# Designing a minibinder against a bacterial amidohydrolase-related protein

The target is a bacterial amidohydrolase-related domain-containing protein.

Target sequence: MSPVPACDWRVTQLPVTVTDQEITRLNEAGVKAVRFNIKRGGSEKLQYLESLAEQVYDLAKWHVELYVDSSELDNLKDRLIKLPAVSIDHLGLSKKGFKTLLWLVERGVKVKATGFGRVDFDVKQALQDVCKANPDALIFGTDRPSTRAPRPYSDDDIRLLIDALGGYAEKVFYDNALSLYQLSKTIDLAQ

Starting binder: MRHRIIVRPSKEDLEEVKKNKKVLEIKKPDFEVEVYENPKNGDLILFFKKKDGKHRLLTLREV

Predicted complex (target, then binder):
Amino acid sequence: MSPVPACDWRVTQLPVTVTDQEITRLNEAGVKAVRFNIKRGGSEKLQYLESLAEQVYDLAKWHVELYVDSSELDNLKDRLIKLPAVSIDHLGLSKKGFKTLLWLVERGVKVKATGFGRVDFDVKQALQDVCKANPDALIFGTDRPSTRAPRPYSDDDIRLLIDALGGYAEKVFYDNALSLYQLSKTIDLAQ
Amino acid sequence: MRHRIIVRPSKEDLEEVKKNKKVLEIKKPDFEVEVYENPKNGDLILFFKKKDGKHRLLTLREV
Repeated sequence: MSPVPACDWRVTQLPVTVTDQEITRLNEAGVKAVRFNIKRGGSEKLQYLESLAEQVYDLAKWHVELYVDSSELDNLKDRLIKLPAVSIDHLGLSKKGFKTLLWLVERGVKVKATGFGRVDFDVKQALQDVCKANPDALIFGTDRPSTRAPRPYSDDDIRLLIDALGGYAEKVFYDNALSLYQLSKTIDLAQ
Repeated sequence: MRHRIIVRPSKEDLEEVKKNKKVLEIKKPDFEVEVYENPKNGDLILFFKKKDGKHRLLTLREV
């Protein structure tokens, strides 16, 4: 029997005019999600959010990873809950709107546990609040290189997450990513 | 950005991980975590060690 295969994945950014054939090609190459930048995007980009999200999900089961500030979520929440699969970067960045982020988390929206130096709130409490709202919601990442973050990634961020979440840390480092990026079948078959 | 998870890493996988620089070690009652950094490309490798022997590896490169 072959060794247990590694489960690789990548996240990409795409123009809203991306073709179905390009999405299929990228999926075969190991891409599992698309990033969508609302914080730096124009109004035209936002108008394409639903169509892009539905396109990549229907073709490849990709989710959309949103770069958005929680302060904008009250204006977006009714649109976001209708998307087939979505995550929000950097714990939502801001204390303002964090309750709306939790409301979304309870409804299946995922959150990237990244960018601990970009936020204006207590990260330990925020990790605990999101995990309590939905223990399947958090996915860890390093946000490297963090050239524009006020504080770049530090190895102490991993310690903070483990101290905050205890036994749930395994879910946040591994299981939740396996689920969100659709990797569980490959691993199960290889075991 | 490229990520990798290995469930139940082999002895050979673990030997390759340990060639990197260990940058963090955390011991908890039910699990331990060792974090390594690849000095050539900055990848982080999380080695999650469980008492039942069902260890995990995660490699993160977020560029």

Nothing here was measured in a lab: every structure and every outcome is a computed prediction.

## V7I/L24I/F48Y/K50E

The V7I/L24I/F48Y/K50E mutations severely compromised predicted affinity, leaving no reliable pose. In the starting binder, the first incumbent, Lys50 formed a salt bridge with target Glu170, and Phe48 lay against target Glu170, Phe173 and Tyr174. Putting glutamate opposite glutamate plausibly caused repulsion, though the other mutations may have contributed.

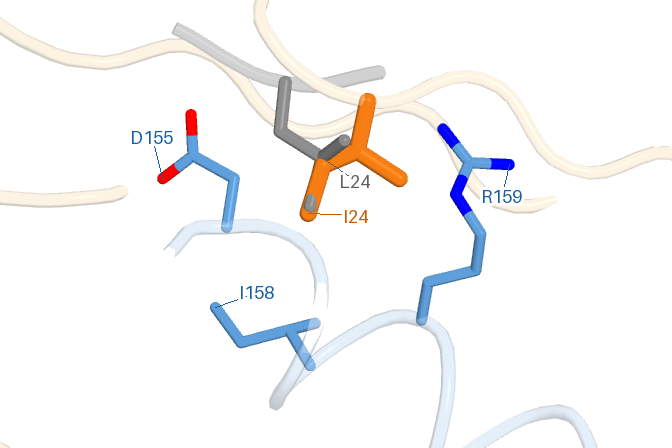
L24I near target Asp155, Ile158 and Arg159, with the old side chain gray, the new one orange and target residues blue. Only one of the repeated predictions is pictured each time, with dashes for its possible hydrogen bonds; some don't hold up in repeat predictions, and the text doesn't count them.

## I5M/I26Q

The I5M/I26Q mutant underperformed the incumbent in the predictions. In the binder's first strand, Met5 kept isoleucine's contacts with target Trp9, Tyr174 and Leu178. In the second, Gln26 added a hydrogen bond to target Asp163, but its polar side chain may have been a poorer partner for target Ile162.

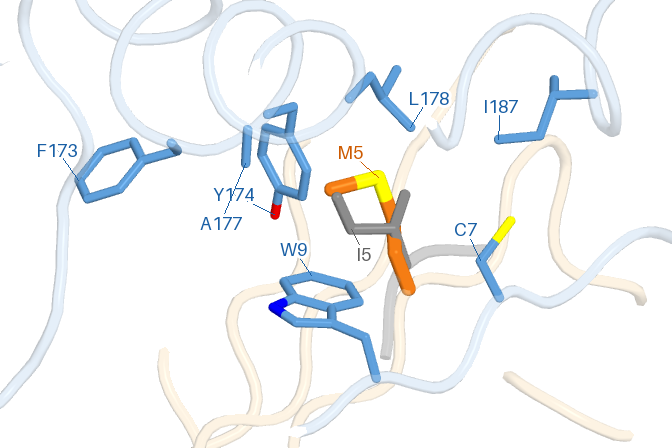
I5M among target Cys7, Trp9, Tyr174 and Leu178.

## E25F/K28F

Given E25F/K28F, predicted binding dropped steeply, and no dependable complex emerged. Binder Glu25 had only grazed the target, while Lys28 had rested on target Ile162 and paired with Asp163. Phenylalanine cannot form that salt bridge, but a later mutant lost it harmlessly, so this is unlikely to be the whole explanation.

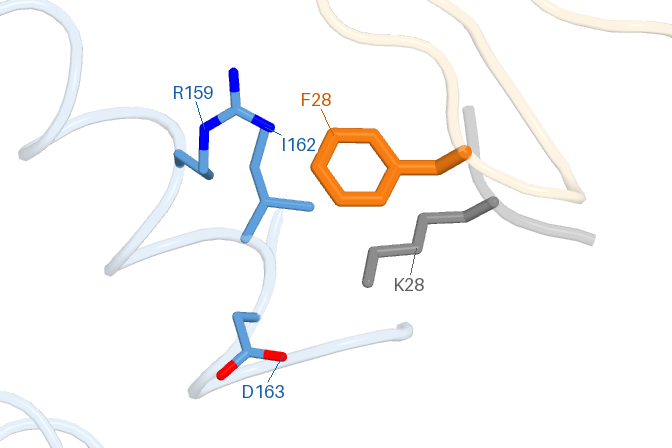
K28F beside target Arg159, Ile162 and Asp163.

## K50H/E62F

Grafting K50H/E62F onto the incumbent loosened its modelled grip. Binder His50 reached target Glu170 with a hydrogen bond in place of the salt bridge. In the binder's tail, Phe62 touched target Arg144 and Pro145, where glutamate had touched Asp143 and Arg144. These modest shifts did not clearly account for the loss.

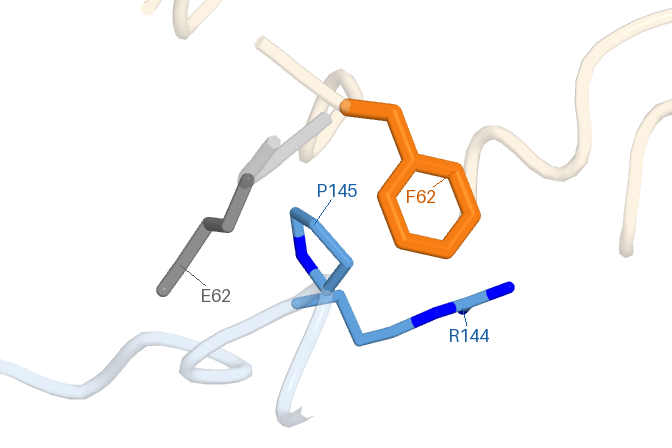
E62F by target Arg144 and Pro145, with the old binder laid onto the new pose.

## L46H/L60R

According to the structural model, L46H/L60R greatly decreased binding. Binder His46 kept leucine's contact with target Ile158 but lost Phe173 and a backbone hydrogen bond to Tyr174. Binder Arg60 hydrogen-bonded to the backbone of target Phe140 but let go of Thr142. Polar side chains probably suited this greasy patch poorly.

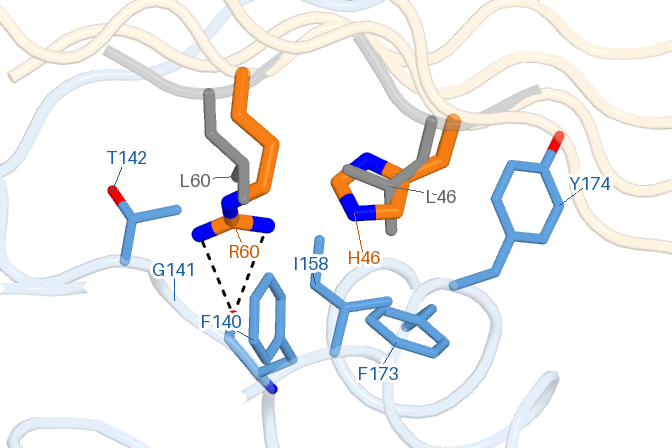
L46H and L60R among target Phe140, Thr142, Ile158, Phe173 and Tyr174.

## I5H/V33K

The I5H/V33K form was predicted to grip the target far less tightly and found no convincing pose. Binder Ile5 had nestled against target Trp9, Tyr174 and Leu178, and binder Val33 against target Ile162. Both mutations put polar groups at hydrophobic contacts, where shedding water is costly, so either could have been responsible.

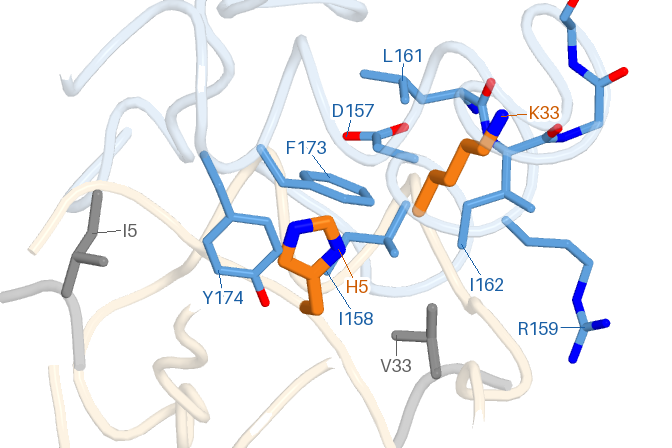
I5H and V33K laid onto the earlier design's pose, with target Ile158, Ile162, Phe173 and Tyr174.

## I26F/E62L

The I26F/E62L mutations compromised predicted affinity. Binder Phe26 still covered target Arg159 and Ile162 and also reached Ile158. Binder Leu62, however, left target Asp143 and Arg144 for Thr142, and the backbone of binder Gly42 lost its hydrogen bond to that arginine. Disturbing this target loop may have outweighed the extra packing.

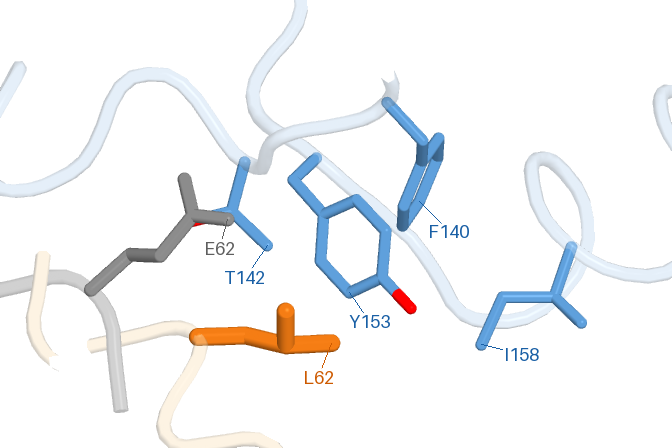
E62L near target Phe140, Thr142 and Tyr153, with the old binder laid onto the new pose.

## I26V/L46A

Set against the incumbent, I26V/L46A fell short in predicted binding. Binder Val26 retained the contacts with target Arg159 and Ile162, but Ala46 no longer held steadily to anything, and binder Phe48 slipped off target Tyr174. Alanine was probably too small to fill leucine's space against target Ile158 and Phe173.

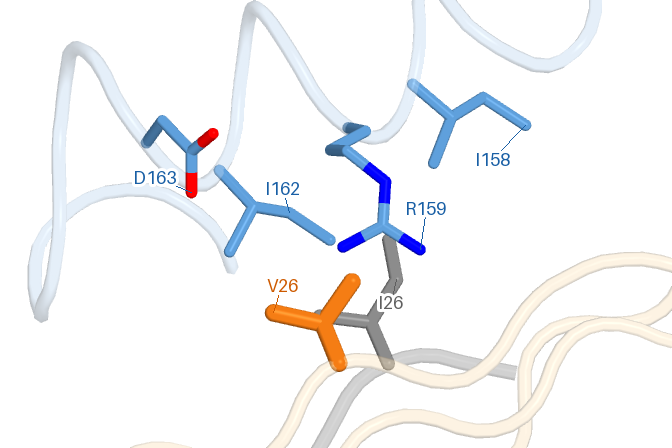
I26V beside target Ile158, Arg159, Ile162 and Asp163.

## K50N/E62W

With K50N/E62W, predicted binding stayed about level, and the incumbent remained. Binder Asn50 replaced the salt bridge to target Glu170 with a hydrogen bond, while Trp62 lay on target Arg144 and Pro145. A positive charge at binder position 50 thus seemed dispensable. The contacts did not explain why the similar K50H/E62F fared worse.

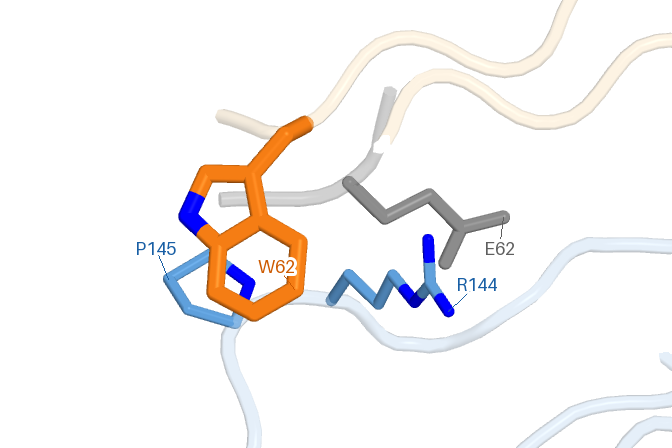
E62W by target Arg144 and Pro145, with the old binder laid onto the new pose.

## H3N/V23T

Adding H3N/V23T improved the modelled grip, and this mutant became the incumbent. Binder Asn3 preserved histidine's backbone pairing and packing with target Trp9. Binder Val23 had merely leaned on target Asp155, whereas threonine, similar in shape but bearing a hydroxyl, hydrogen-bonded to it. That better match is a plausible source of the gain, though neither mutation was tested alone.

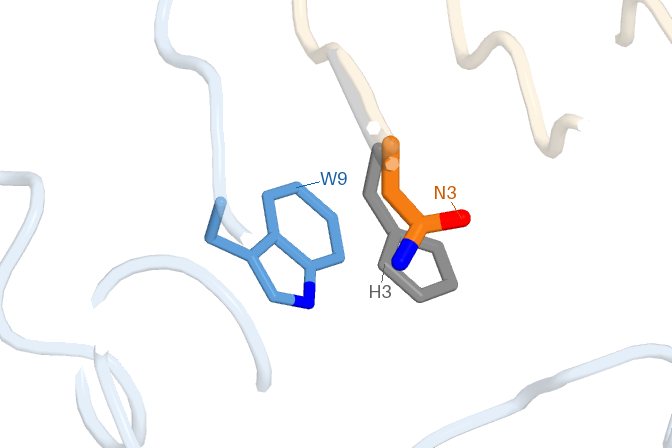
H3N next to target Trp9.

## R4N/I5V/E12N/V35K

In the model, R4N/I5V/E12N/V35K sharply decreased binding, with no trustworthy pose. The mutations removed binder Arg4's salt bridge to target Asp8, shortened the well-packed Ile5, and put a charge where Val35 had met target Ile158. Binder Glu12, in a helix, had made no lasting contact, making the other changes likelier causes.

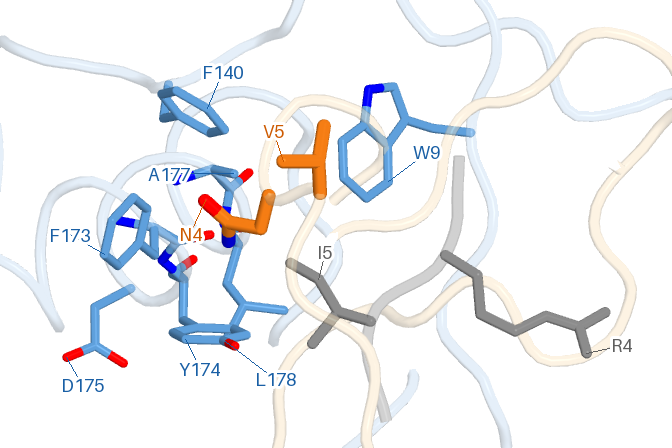
I5V and R4N laid onto the earlier design's pose, with target Trp9, Tyr174, Asp175 and Leu178.

## I5L/V7W/I26D/L57W

The I5L/V7W/I26D/L57W form was expected to hold the target much less tightly, and it too lacked a credible pose. Aspartate at binder position 26 brought a charge to target Ile162, near acidic Asp163. Bulky tryptophans replaced binder Val7, which had touched target Ile187, and Leu57, which had brushed Tyr174. Charge, crowding or the reshaped position 5 could each have mattered.

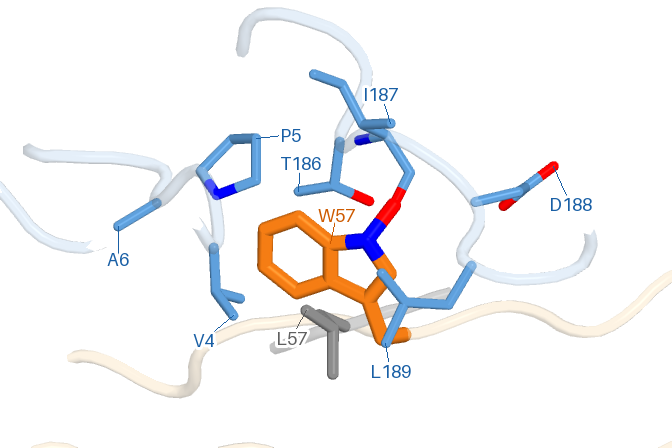
L57W near target Val4, Pro5, Ala6 and Ile187.

## R8N/G42Q

The R8N/G42Q mutations boosted predicted affinity and were carried forward in a new incumbent. In a binder loop, Asn8 gave up arginine's faint touch on target Val4. Binder Gln42 made the same backbone hydrogen bond to target Arg144 as glycine had. The contacts offered no explanation, although replacing a flexible glycine can steady a strand.

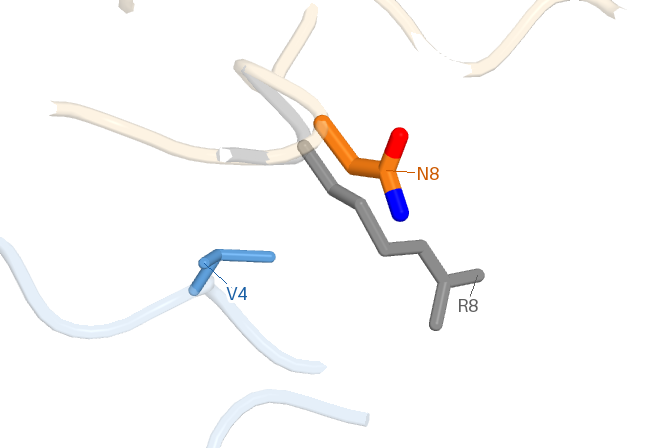
R8N near target Val4.

## I5F/F31T

The I5F/F31T mutant roughly matched the incumbent in predicted binding and was not kept. Binder Phe5 held isoleucine's contacts and extended to target Ile187, while binder Val7 gained backbone pairing with target Pro5. Binder Thr31 kept target Ile162 but lost Gly166, and binder Lys28 and Val33 came away from Ile162. Gains and losses may have cancelled.

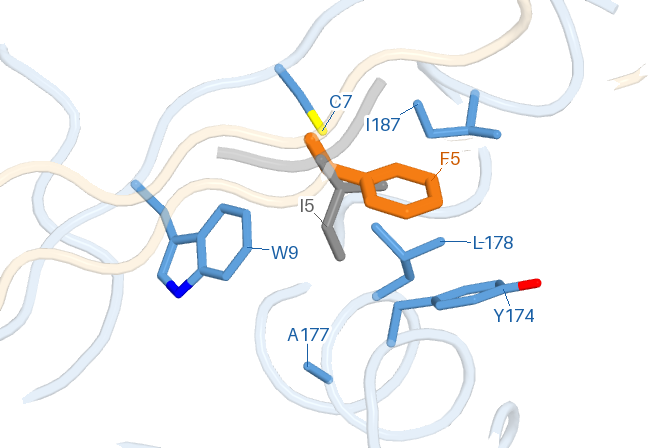
I5F among target Trp9, Tyr174, Leu178 and Ile187.

## K28R/L46I/F48M/E62P

Given K28R/L46I/F48M/E62P, predicted binding rose, and this mutant took over as incumbent. Binder Ile46 kept target Ile158 and Phe173 and traded packing on Tyr174 for Phe140. Flexible Met48 exchanged target Phe173 for Ala169 and added a backbone hydrogen bond to Tyr174. Binder Arg28 maintained the salt bridge to target Asp163, while Pro62 retained only the contact with Arg144. A better hydrophobic fit may have helped, but no single mutation could be credited.

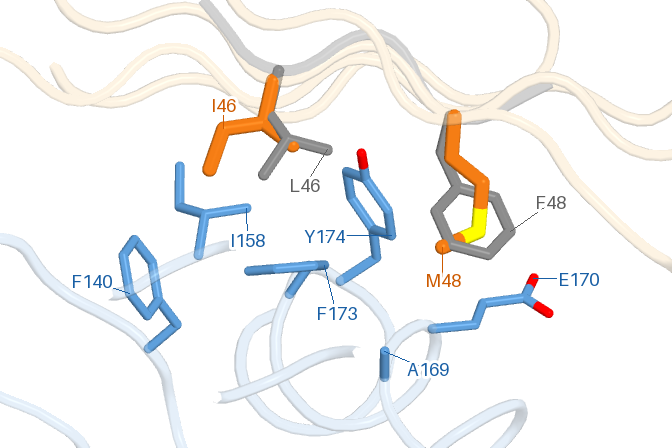
L46I and M48's replacement of phenylalanine (F48M) among target Phe140, Ile158, Ala169, Phe173 and Tyr174.

## R28K/K50R

Introducing R28K/K50R left the modelled grip essentially unchanged, so the incumbent stayed. Binder Arg50 paired with target Glu170 just as lysine had. Binder Lys28 still rested on target Ile162 but lost the salt bridge to Asp163, suggesting that this bridge was not essential.

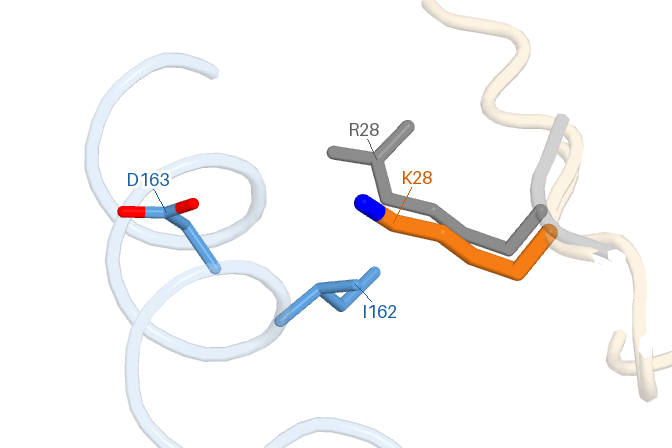
R28K beside target Ile162 and Asp163.

## R4A/P62K

The model indicated that R4A/P62K decreased binding. Binder Ala4 still touched target Asp8 but could not form arginine's salt bridge, and Lys62 placed a positive charge close to target Arg144. Binder Val63 also lost its backbone bond to that arginine, and Arg28 its bridge to target Asp163. Poorer charge matching at both ends of the binder was a likely cause.

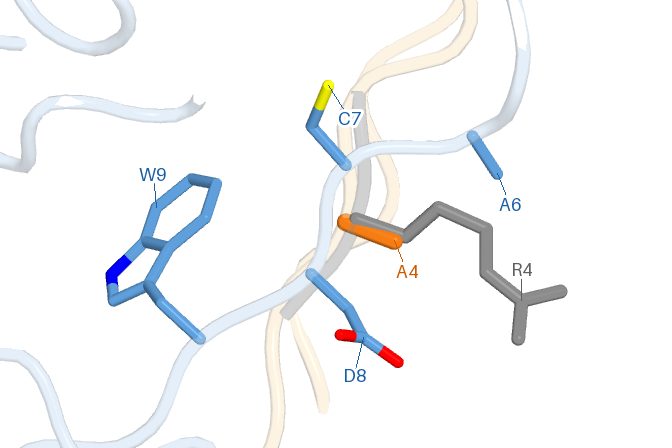
R4A alongside target Ala6, Cys7, Asp8 and Trp9.

## The final design

The best design combined H3N/V23T, R8N/G42Q and K28R/L46I/F48M/E62P. Its predicted binding was far better than the starting binder's, with a confidently modelled interface.

Final binder: MRNRIIVNPSKEDLEEVKKNKKTLEIKRPDFEVEVYENPKNQDLIIFMKKKDGKHRLLTLRPV

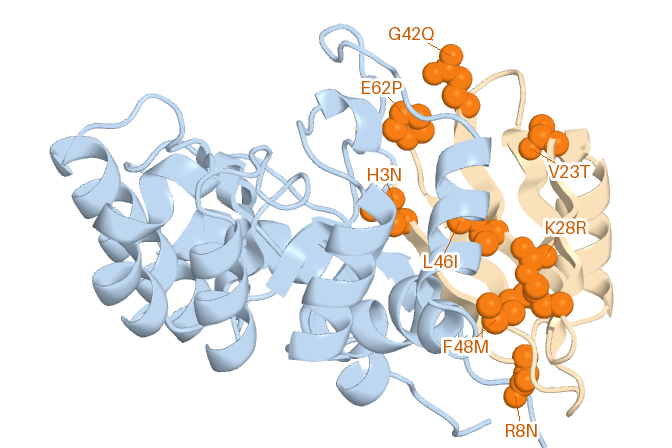
The final complex, with the target pale blue, the binder pale orange and side chains that differ from the start as orange spheres.

## What this target wants from a binder

The predictions favor a binder whose first strand pairs through the backbone at positions 3 and 5 with target Trp9 and Cys7, and whose other strands present a hydrophobic face. Binder position 5 suits isoleucine, or possibly phenylalanine, against target Trp9, Tyr174 and Leu178. Ile46, Met48, Leu58 and Leu60 cover the patch around target Phe140, Phe173 and Tyr174, while Leu24, Ile26, Val33 and Val35 cover target Ile158 and Ile162.

Around that core, the favored binder has complementary polar groups: Arg4 for target Asp8, Thr23 for Asp155, Glu37 for Arg144, arginine or lysine at 28 near Asp163, and lysine, arginine or perhaps asparagine at 50 for Glu170.

The predictions argue against polar or charged side chains on the hydrophobic face, against shrinking binder position 46, and against like charges facing target Glu170 or Arg144. Every mutant that replaced binder Ile26 also fared worse. Because mutations always came in groups, these preferences remain inferences.